Side-chain changes in a helical minibinder against a Chloroflexota carrier domain-containing protein

Target sequence: MDYRESLRNYIQNDLLANQAGVNIGYDDDLLLSGLLNSLSVMRLVSHIQEYYRIEVPVEDVIIENFATVQALADYLKQRGI

Starting binder, 71 residues: NNSPVSPEGREELEEIDRAAEEIKDTLLDIADIIDEIDDEELSEELESALYAAYLAVKKLQEKVREALRRG

The predicted pose of the binder on its target:
């Protein structure tokens, strides 16, 4: 399953809702750019666990998995959902 | 601990799991309140502390769920 569009929509339209006109691509840096802060990461982790019905271990909450929509989608695919 | 969890121990672990979930929900509510703070330096300090608390509760819950899977 390709998760990129659903992840992008949540991040863009829910987490970044207060930033009018924001349009993020699959490879845009979300963390080092400052677009998402630690609280946004908390919200994202919670959303992923609820929406995709998986556990995201604390050790997986790292830049390599969360830096871009593409990285997150790859992470979910690796988890076999 | 490699021993099976007793029926009473399982019930306590399940209670902790539910409580941890409620705590995480409350921490997310606090995140919404922090977003309303105009003092940027204070907001960043509270964000850091809140994030650490969230990860700690999440880790507690992971340990509980790991123990439940062994039973």
């Amino acid at each position: 399953m390709d998760y990129r569009e659903s992840l992008r929509n949540y991040i863009q339209n829910d987490l970044l809702a207060n930033q009018a006109g924001v349009n993020i691509g699959y490879d845009d840096d979300l963390l080092l750019s400052g677009l998402l802060n630690s609280l946004s990461v908390m919200r994202l982790v919670s959303h992923i666990q609820e929406y995709y019905r998986i556990e995201v271990p604390v050790e997986d909450v790292i830049i390599e998995n969360f830096a871009t929509v593409q990285a997150l989608a790859d992470y979910l695919k690796q988890r076999g959902i | 601990n490699n021993s099976p969890v007793s029926p009473e121990g399982r019930e306590e672990l399940e209670e902790i799991d539910r409580a941890a979930e409620e705590i995480k929900d409350t921490l997310l509510d606090i995140a919404d309140i922090i977003d309303e703070i105009d003092d940027e330096e204070l907001s960043e300090e509270l964000e850091s502390a809140l994030y650490a608390a969230y990860l700690a509760v999440k880790k507690l819950q992971e340990k509980v769920r790991e123990a439940l899977r062994r039973g």

The site on this carrier domain-containing protein ran from Asn37 along a helix bearing Leu39, Met42, Arg43 and Gln49, then across a stretch that included Glu55, Pro57 and Val58. The binder's first helix lay against Leu39, Met42 and Arg43, while its second reached from Asn37 to the Glu55 loop. All structures and outcomes described here were computed, and none was measured. Each variant was made from, and compared with, the best design so far, called the template.

The first variant combined Ala31 to Leu with Lys59 to Arg, and its predicted affinity fell sharply. No reliable binding pose emerged. Ala31, in the first helix, had sat against the target's Leu39 with a backbone hydrogen bond to Arg43, whereas Lys59, in the second, only grazed Val58 and Glu59. Crowding at position 31 seemed the likelier cause, although the two changes were not separated.

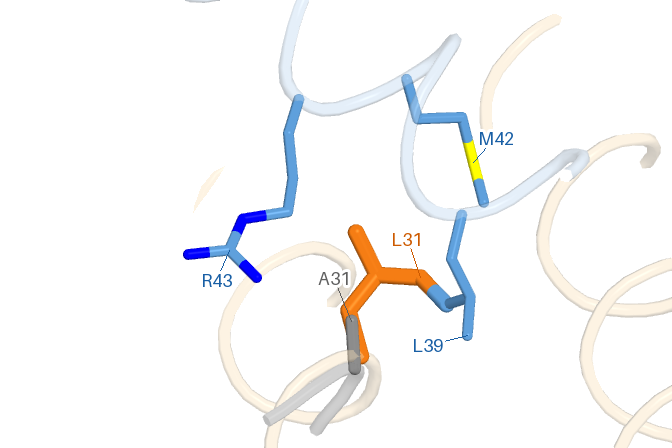
Ala31 to Leu near target Leu39, Met42 and Arg43, with the old side chain gray, the new one orange and the target's residues blue. Here and below, any dashes link polar atoms that lie close in one sampled model; the text counts only contacts that most of the models share.

With Lys24 to Leu and Leu27 to Ala applied in the first helix, predicted binding was enhanced. Lys24 had just brushed the target's Gln49, and the leucine made no lasting contact; position 27 skimmed Met42 before and after. Elsewhere, binder Leu55 settled against target Val58, and binder Glu21 no longer lay near the like-charged target Glu50. The gain may have come from this small adjustment in fit. Both changes went into the template.

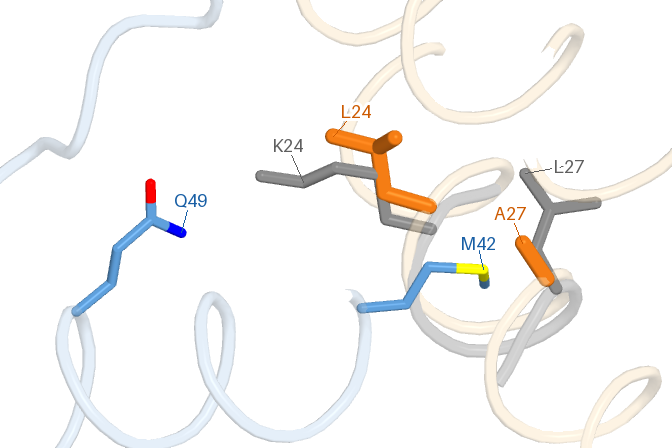
Lys24 to Leu and Leu27 to Ala, with target Met42 and Gln49.

Changing Glu47 to Pro in the second helix weakened the modelled affinity. Proline kept the contact with the target's Leu39 but lost the glutamate's hydrogen bond to Asn37. It also removed a negative charge and a backbone amide hydrogen, so several things may have contributed. Glu47 was retained.

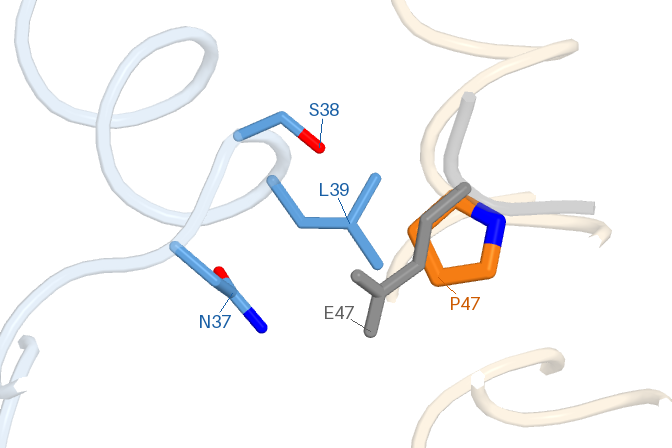
Glu47 to Pro, with target Asn37, Ser38 and Leu39.

Bearing Glu62 to Leu, farther along that helix, the binder was predicted to bind less strongly. The glutamate had rested on the target's Pro57 and Val58 and hydrogen-bonded to the Val58 backbone. Leucine, which has no polar tip, kept only Pro57. New contacts from binder Glu47 to Asn37 and Ser38 apparently did not compensate, and the change was dropped.

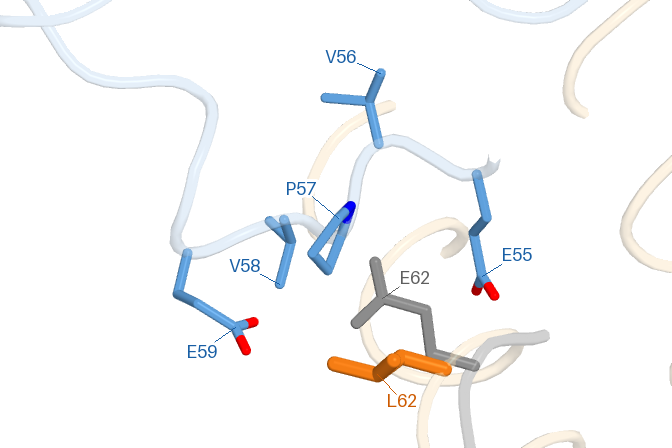
Glu62 to Leu beside the target stretch from Glu55 to Glu59.

The computed effect of Leu28 to Phe together with Asp32 to Thr was strongly detrimental, and the binder could not be placed with confidence. In the first helix, Leu28 had nestled against the target's Met42 and Arg43, while Asp32 formed a salt bridge with that arginine. Either the bulkier ring or the missing charge could have been responsible.

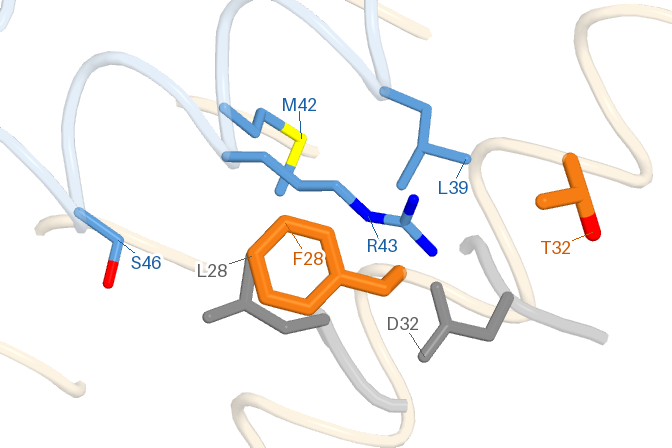
Leu28 to Phe and Asp32 to Thr, with target Leu39, Met42, Arg43 and Ser46.

The Arg69 to Leu variant roughly kept its predicted affinity. In this template the arginine, near the end of the second helix, made only glancing contact with the target's Glu55, and the leucine had no consistent partner. There was presumably little to lose, and the template stayed as it was.

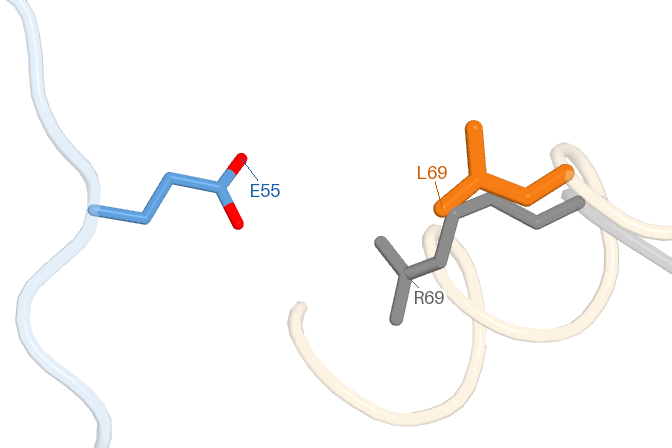
Arg69 to Leu, with target Glu55.

When Glu47 to Asp was paired with Tyr51 to Arg, expected affinity decreased steeply and no convincing complex formed. Glu47 had engaged the target's Asn37 and Leu39, and Tyr51, a turn along the helix, had covered Ser38 and Met42. Aspartate has a shorter reach, and arginine would bring charge to a largely nonpolar patch, but the blame could not be apportioned.

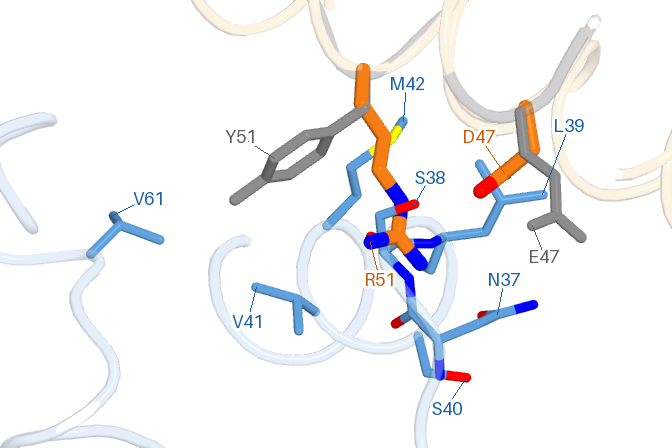
Glu47 to Asp and Tyr51 to Arg, laid onto the earlier design's pose, with target Asn37, Ser38, Leu39 and Met42.

With Tyr51 to Leu alone, modelled binding was greatly reduced. Leucine still touched the target's Met42 but no longer reached Ser38, and a new contact between binder Leu55 and target Val61 did not rescue it. Hydrophobicity by itself thus seemed insufficient here; the breadth of the tyrosine ring probably mattered. Tyr51 stayed.

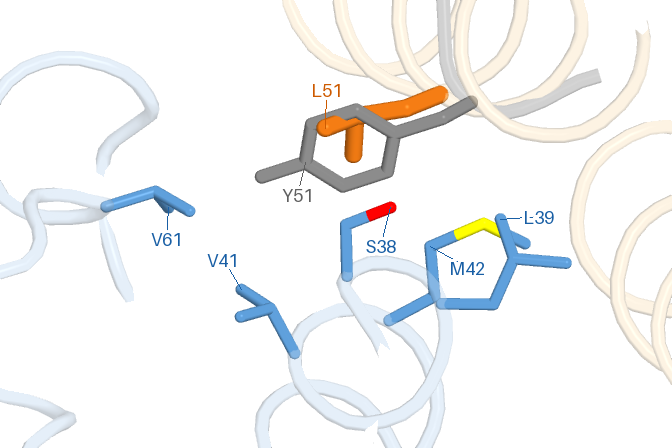
Tyr51 to Leu, with target Ser38, Val41, Met42 and Val61.

Combining Asp35 to Ser with Leu55 to Asp severely weakened predicted affinity, leaving no dependable pose. Asp35, in the first helix, had been salt-bridged to the target's Arg43, and Leu55, in the second, had leaned on Val58. The pair removed a charge from beside an arginine and introduced one beside a valine, and either could have been costly.

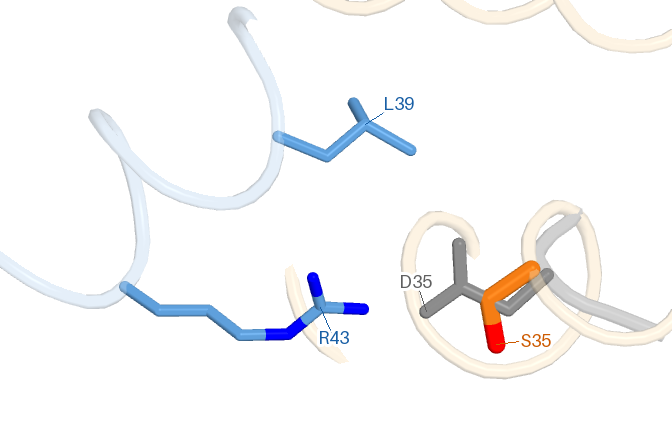
Asp35 to Ser, laid onto the earlier design's pose, with target Leu39 and Arg43.

Carrying Lys58 to Leu in the second helix, the binder was predicted to bind more strongly. The lysine had hydrogen-bonded to the target's Gln49 and Val56 backbone while lying against Val58. Leucine kept only the valine contact, and binder Lys59 moved onto Val58 as binder Glu62 let go of it. Burying a charged amine costs solvation energy, so a nonpolar partner may have suited this valine better despite the lost hydrogen bonds. This variant became the template.

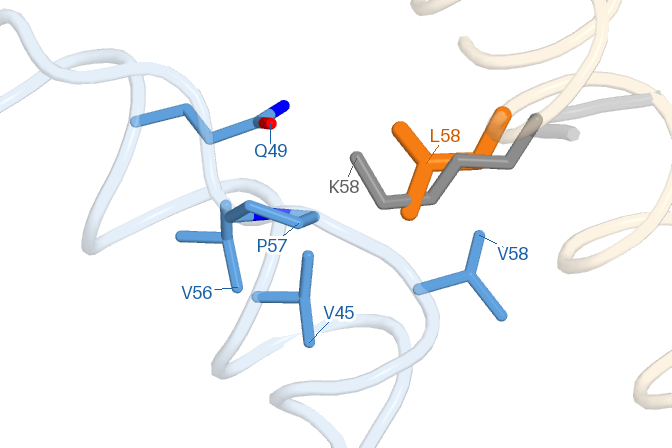
Lys58 to Leu, with target Val45, Gln49, Val56 and Val58.

The effect of Tyr54 to Gln on computed binding was highly unfavorable. From the middle of the second helix, the tyrosine had both pressed against the target's Met42 and hydrogen-bonded to its backbone. Glutamine still touched the methionine, but the hydrogen bond was gone and the binder docked differently. The rigid ring and its hydroxyl probably helped to fix the orientation, and Tyr54 was kept.

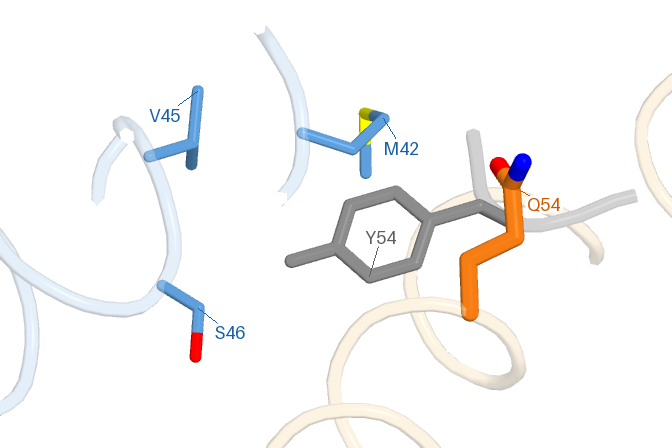
Tyr54 to Gln, with target Met42, Val45 and Ser46.

The Arg65 to Lys variant held about the same predicted affinity. Late in the second helix, the arginine had formed a salt bridge with the target's Glu55; lysine merely rested against that residue. Retaining a positive charge nearby may have been enough, or this outlying bridge contributed little. Arg65 remained in the template.

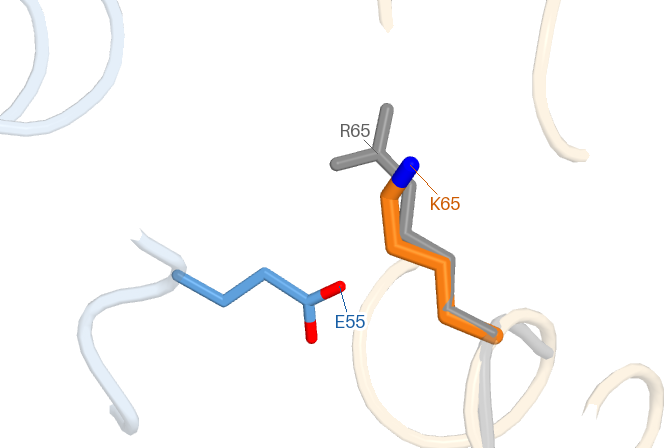
Arg65 to Lys, with target Glu55.

On changing Glu47 to Gln, expected affinity decreased. Glutamine preserved both the hydrogen bond to the target's Asn37 and the contact with Leu39, so the contacts did not explain the loss. Since proline had also fared worse, the negative charge may have mattered, perhaps because it lay near the start of the target helix, where acidic groups are often favored. The glutamate stayed.

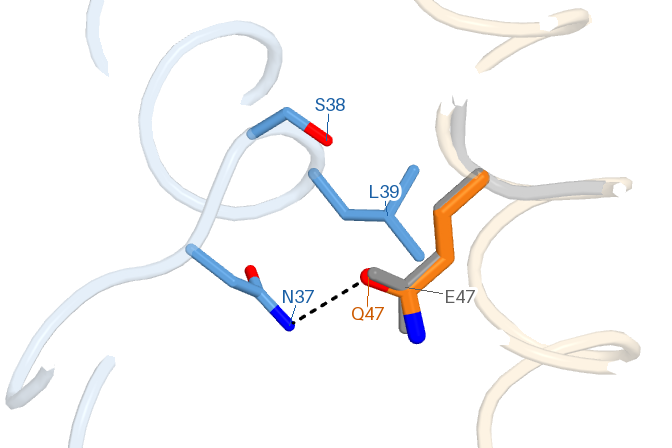
Glu47 to Gln, with target Asn37, Ser38 and Leu39.

With Ala27 to Trp applied, predicted binding was drastically reduced and the pose became uncertain. The alanine had scarcely reached the target's Met42, as had the original leucine. That slight contact apparently did not signal room for an indole ring, which may have obstructed the target or disturbed the binder's own helix packing. Ala27 was kept.

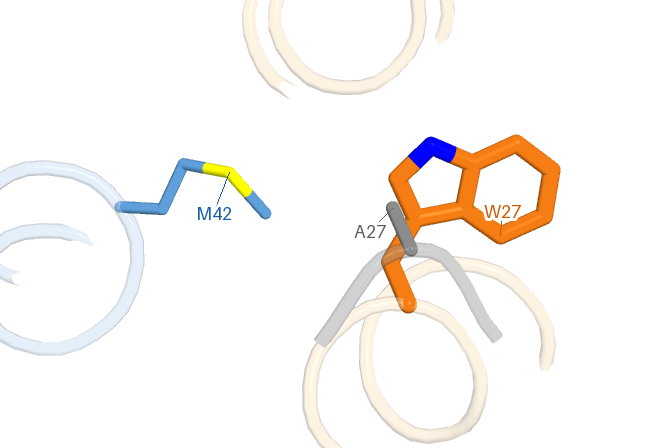
Ala27 to Trp, with target Met42.

Introducing Leu28 to Trp and Ala31 to Met heavily weakened the modelled affinity, with no trustworthy placement of the binder. The original residues had fitted against the target's Leu39, Met42 and Arg43, and both replacements were larger. As in the earlier variants that enlarged either position, crowding was plausible, though neither position was ever changed alone.

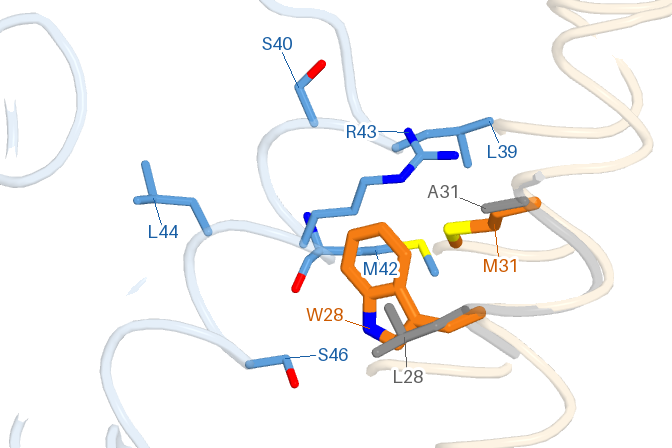
Leu28 to Trp and Ala31 to Met, laid onto the earlier design's pose, with target Leu39, Met42, Arg43 and Ser46.

Bearing Tyr54 to Met and Arg69 to Tyr, the binder was predicted to bind far less strongly. Methionine maintained contact with the target's Met42 but lost the hydrogen bond to its backbone, and the pose shifted. Arg69, salt-bridged to Glu55 in this template, gave way to a tyrosine with no stable contact. The resemblance to the Gln54 variant pointed toward position 54, without excluding a contribution from 69.

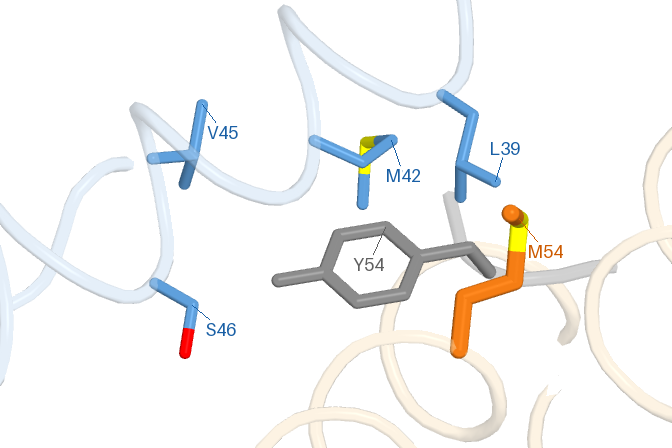
Tyr54 to Met, with target Leu39, Met42, Val45 and Ser46.

The predicted effect of Ala27 to Gly with Asp32 to Met was very damaging, and no well-defined complex was obtained. Ala27 had hardly engaged the target's Met42, but glycine tends to destabilize a helix. Methionine, for its part, could not replace the salt bridge from Asp32 to Arg43. Either explanation, or both, could have applied.

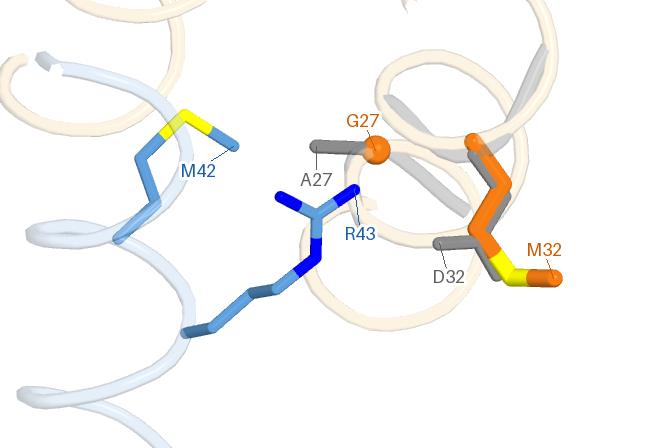
Ala27 to Gly and Asp32 to Met, laid onto the earlier design's pose, with target Met42 and Arg43.

The variant with Ala31 to Gly and Glu47 to Asn lost much of its predicted affinity and found no secure pose. Both original residues had touched the target's Leu39, one from each helix. Glycine removed a methyl group and probably loosened the helix, while asparagine shortened and neutralized the partner of Asn37. Their separate effects were unresolved, and neither was adopted.

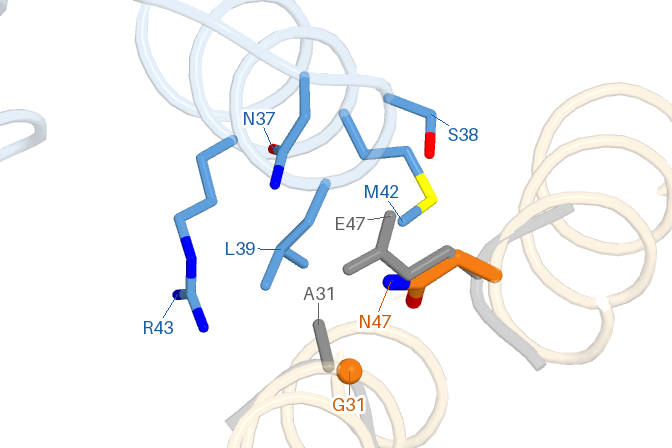
Ala31 to Gly and Glu47 to Asn, with target Asn37, Leu39, Met42 and Arg43.

The best design overall carried Lys24 to Leu, Leu27 to Ala and Lys58 to Leu. It was predicted to bind far better than the starting binder, with a confidently modelled interface.

Final binder: NNSPVSPEGREELEEIDRAAEEILDTALDIADIIDEIDDEELSEELESALYAAYLAVLKLQEKVREALRRG

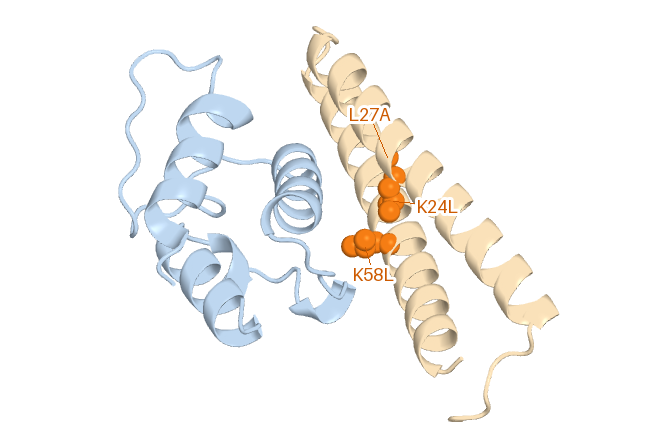
The whole final complex, with the target pale blue, the binder pale orange and the side chains that differ from the start as orange spheres.

Taken together, the predictions favored a close, largely nonpolar fit around the target's Leu39 and Met42, supplied by binder Leu28, Ala31, Ile34, Leu50, Tyr51 and Tyr54. The evidence was clearest for the tyrosines: position 51 preferred its broad ring, and position 54 its ring with a hydrogen bond to the Met42 backbone. At the edges of this patch, the models favored glutamate at 47 beside the target's Asn37 and retained Asp32 and Asp35 against Arg43, although the aspartates were only tested alongside other changes.

Around the target's Val58, the predictions favored leucine over lysine at binder position 58, with Leu55 alongside and Glu62 beside Pro57. Positions 65 and 69, facing the target's Glu55, appeared more forgiving. What they argued against was tryptophan at 27, neutral replacements for Glu47 and loss of either tyrosine. Less certainly, because these came from paired changes, they disfavored extra bulk at 28 and 31, glycine in the first helix and removal of the acidic partners of Arg43.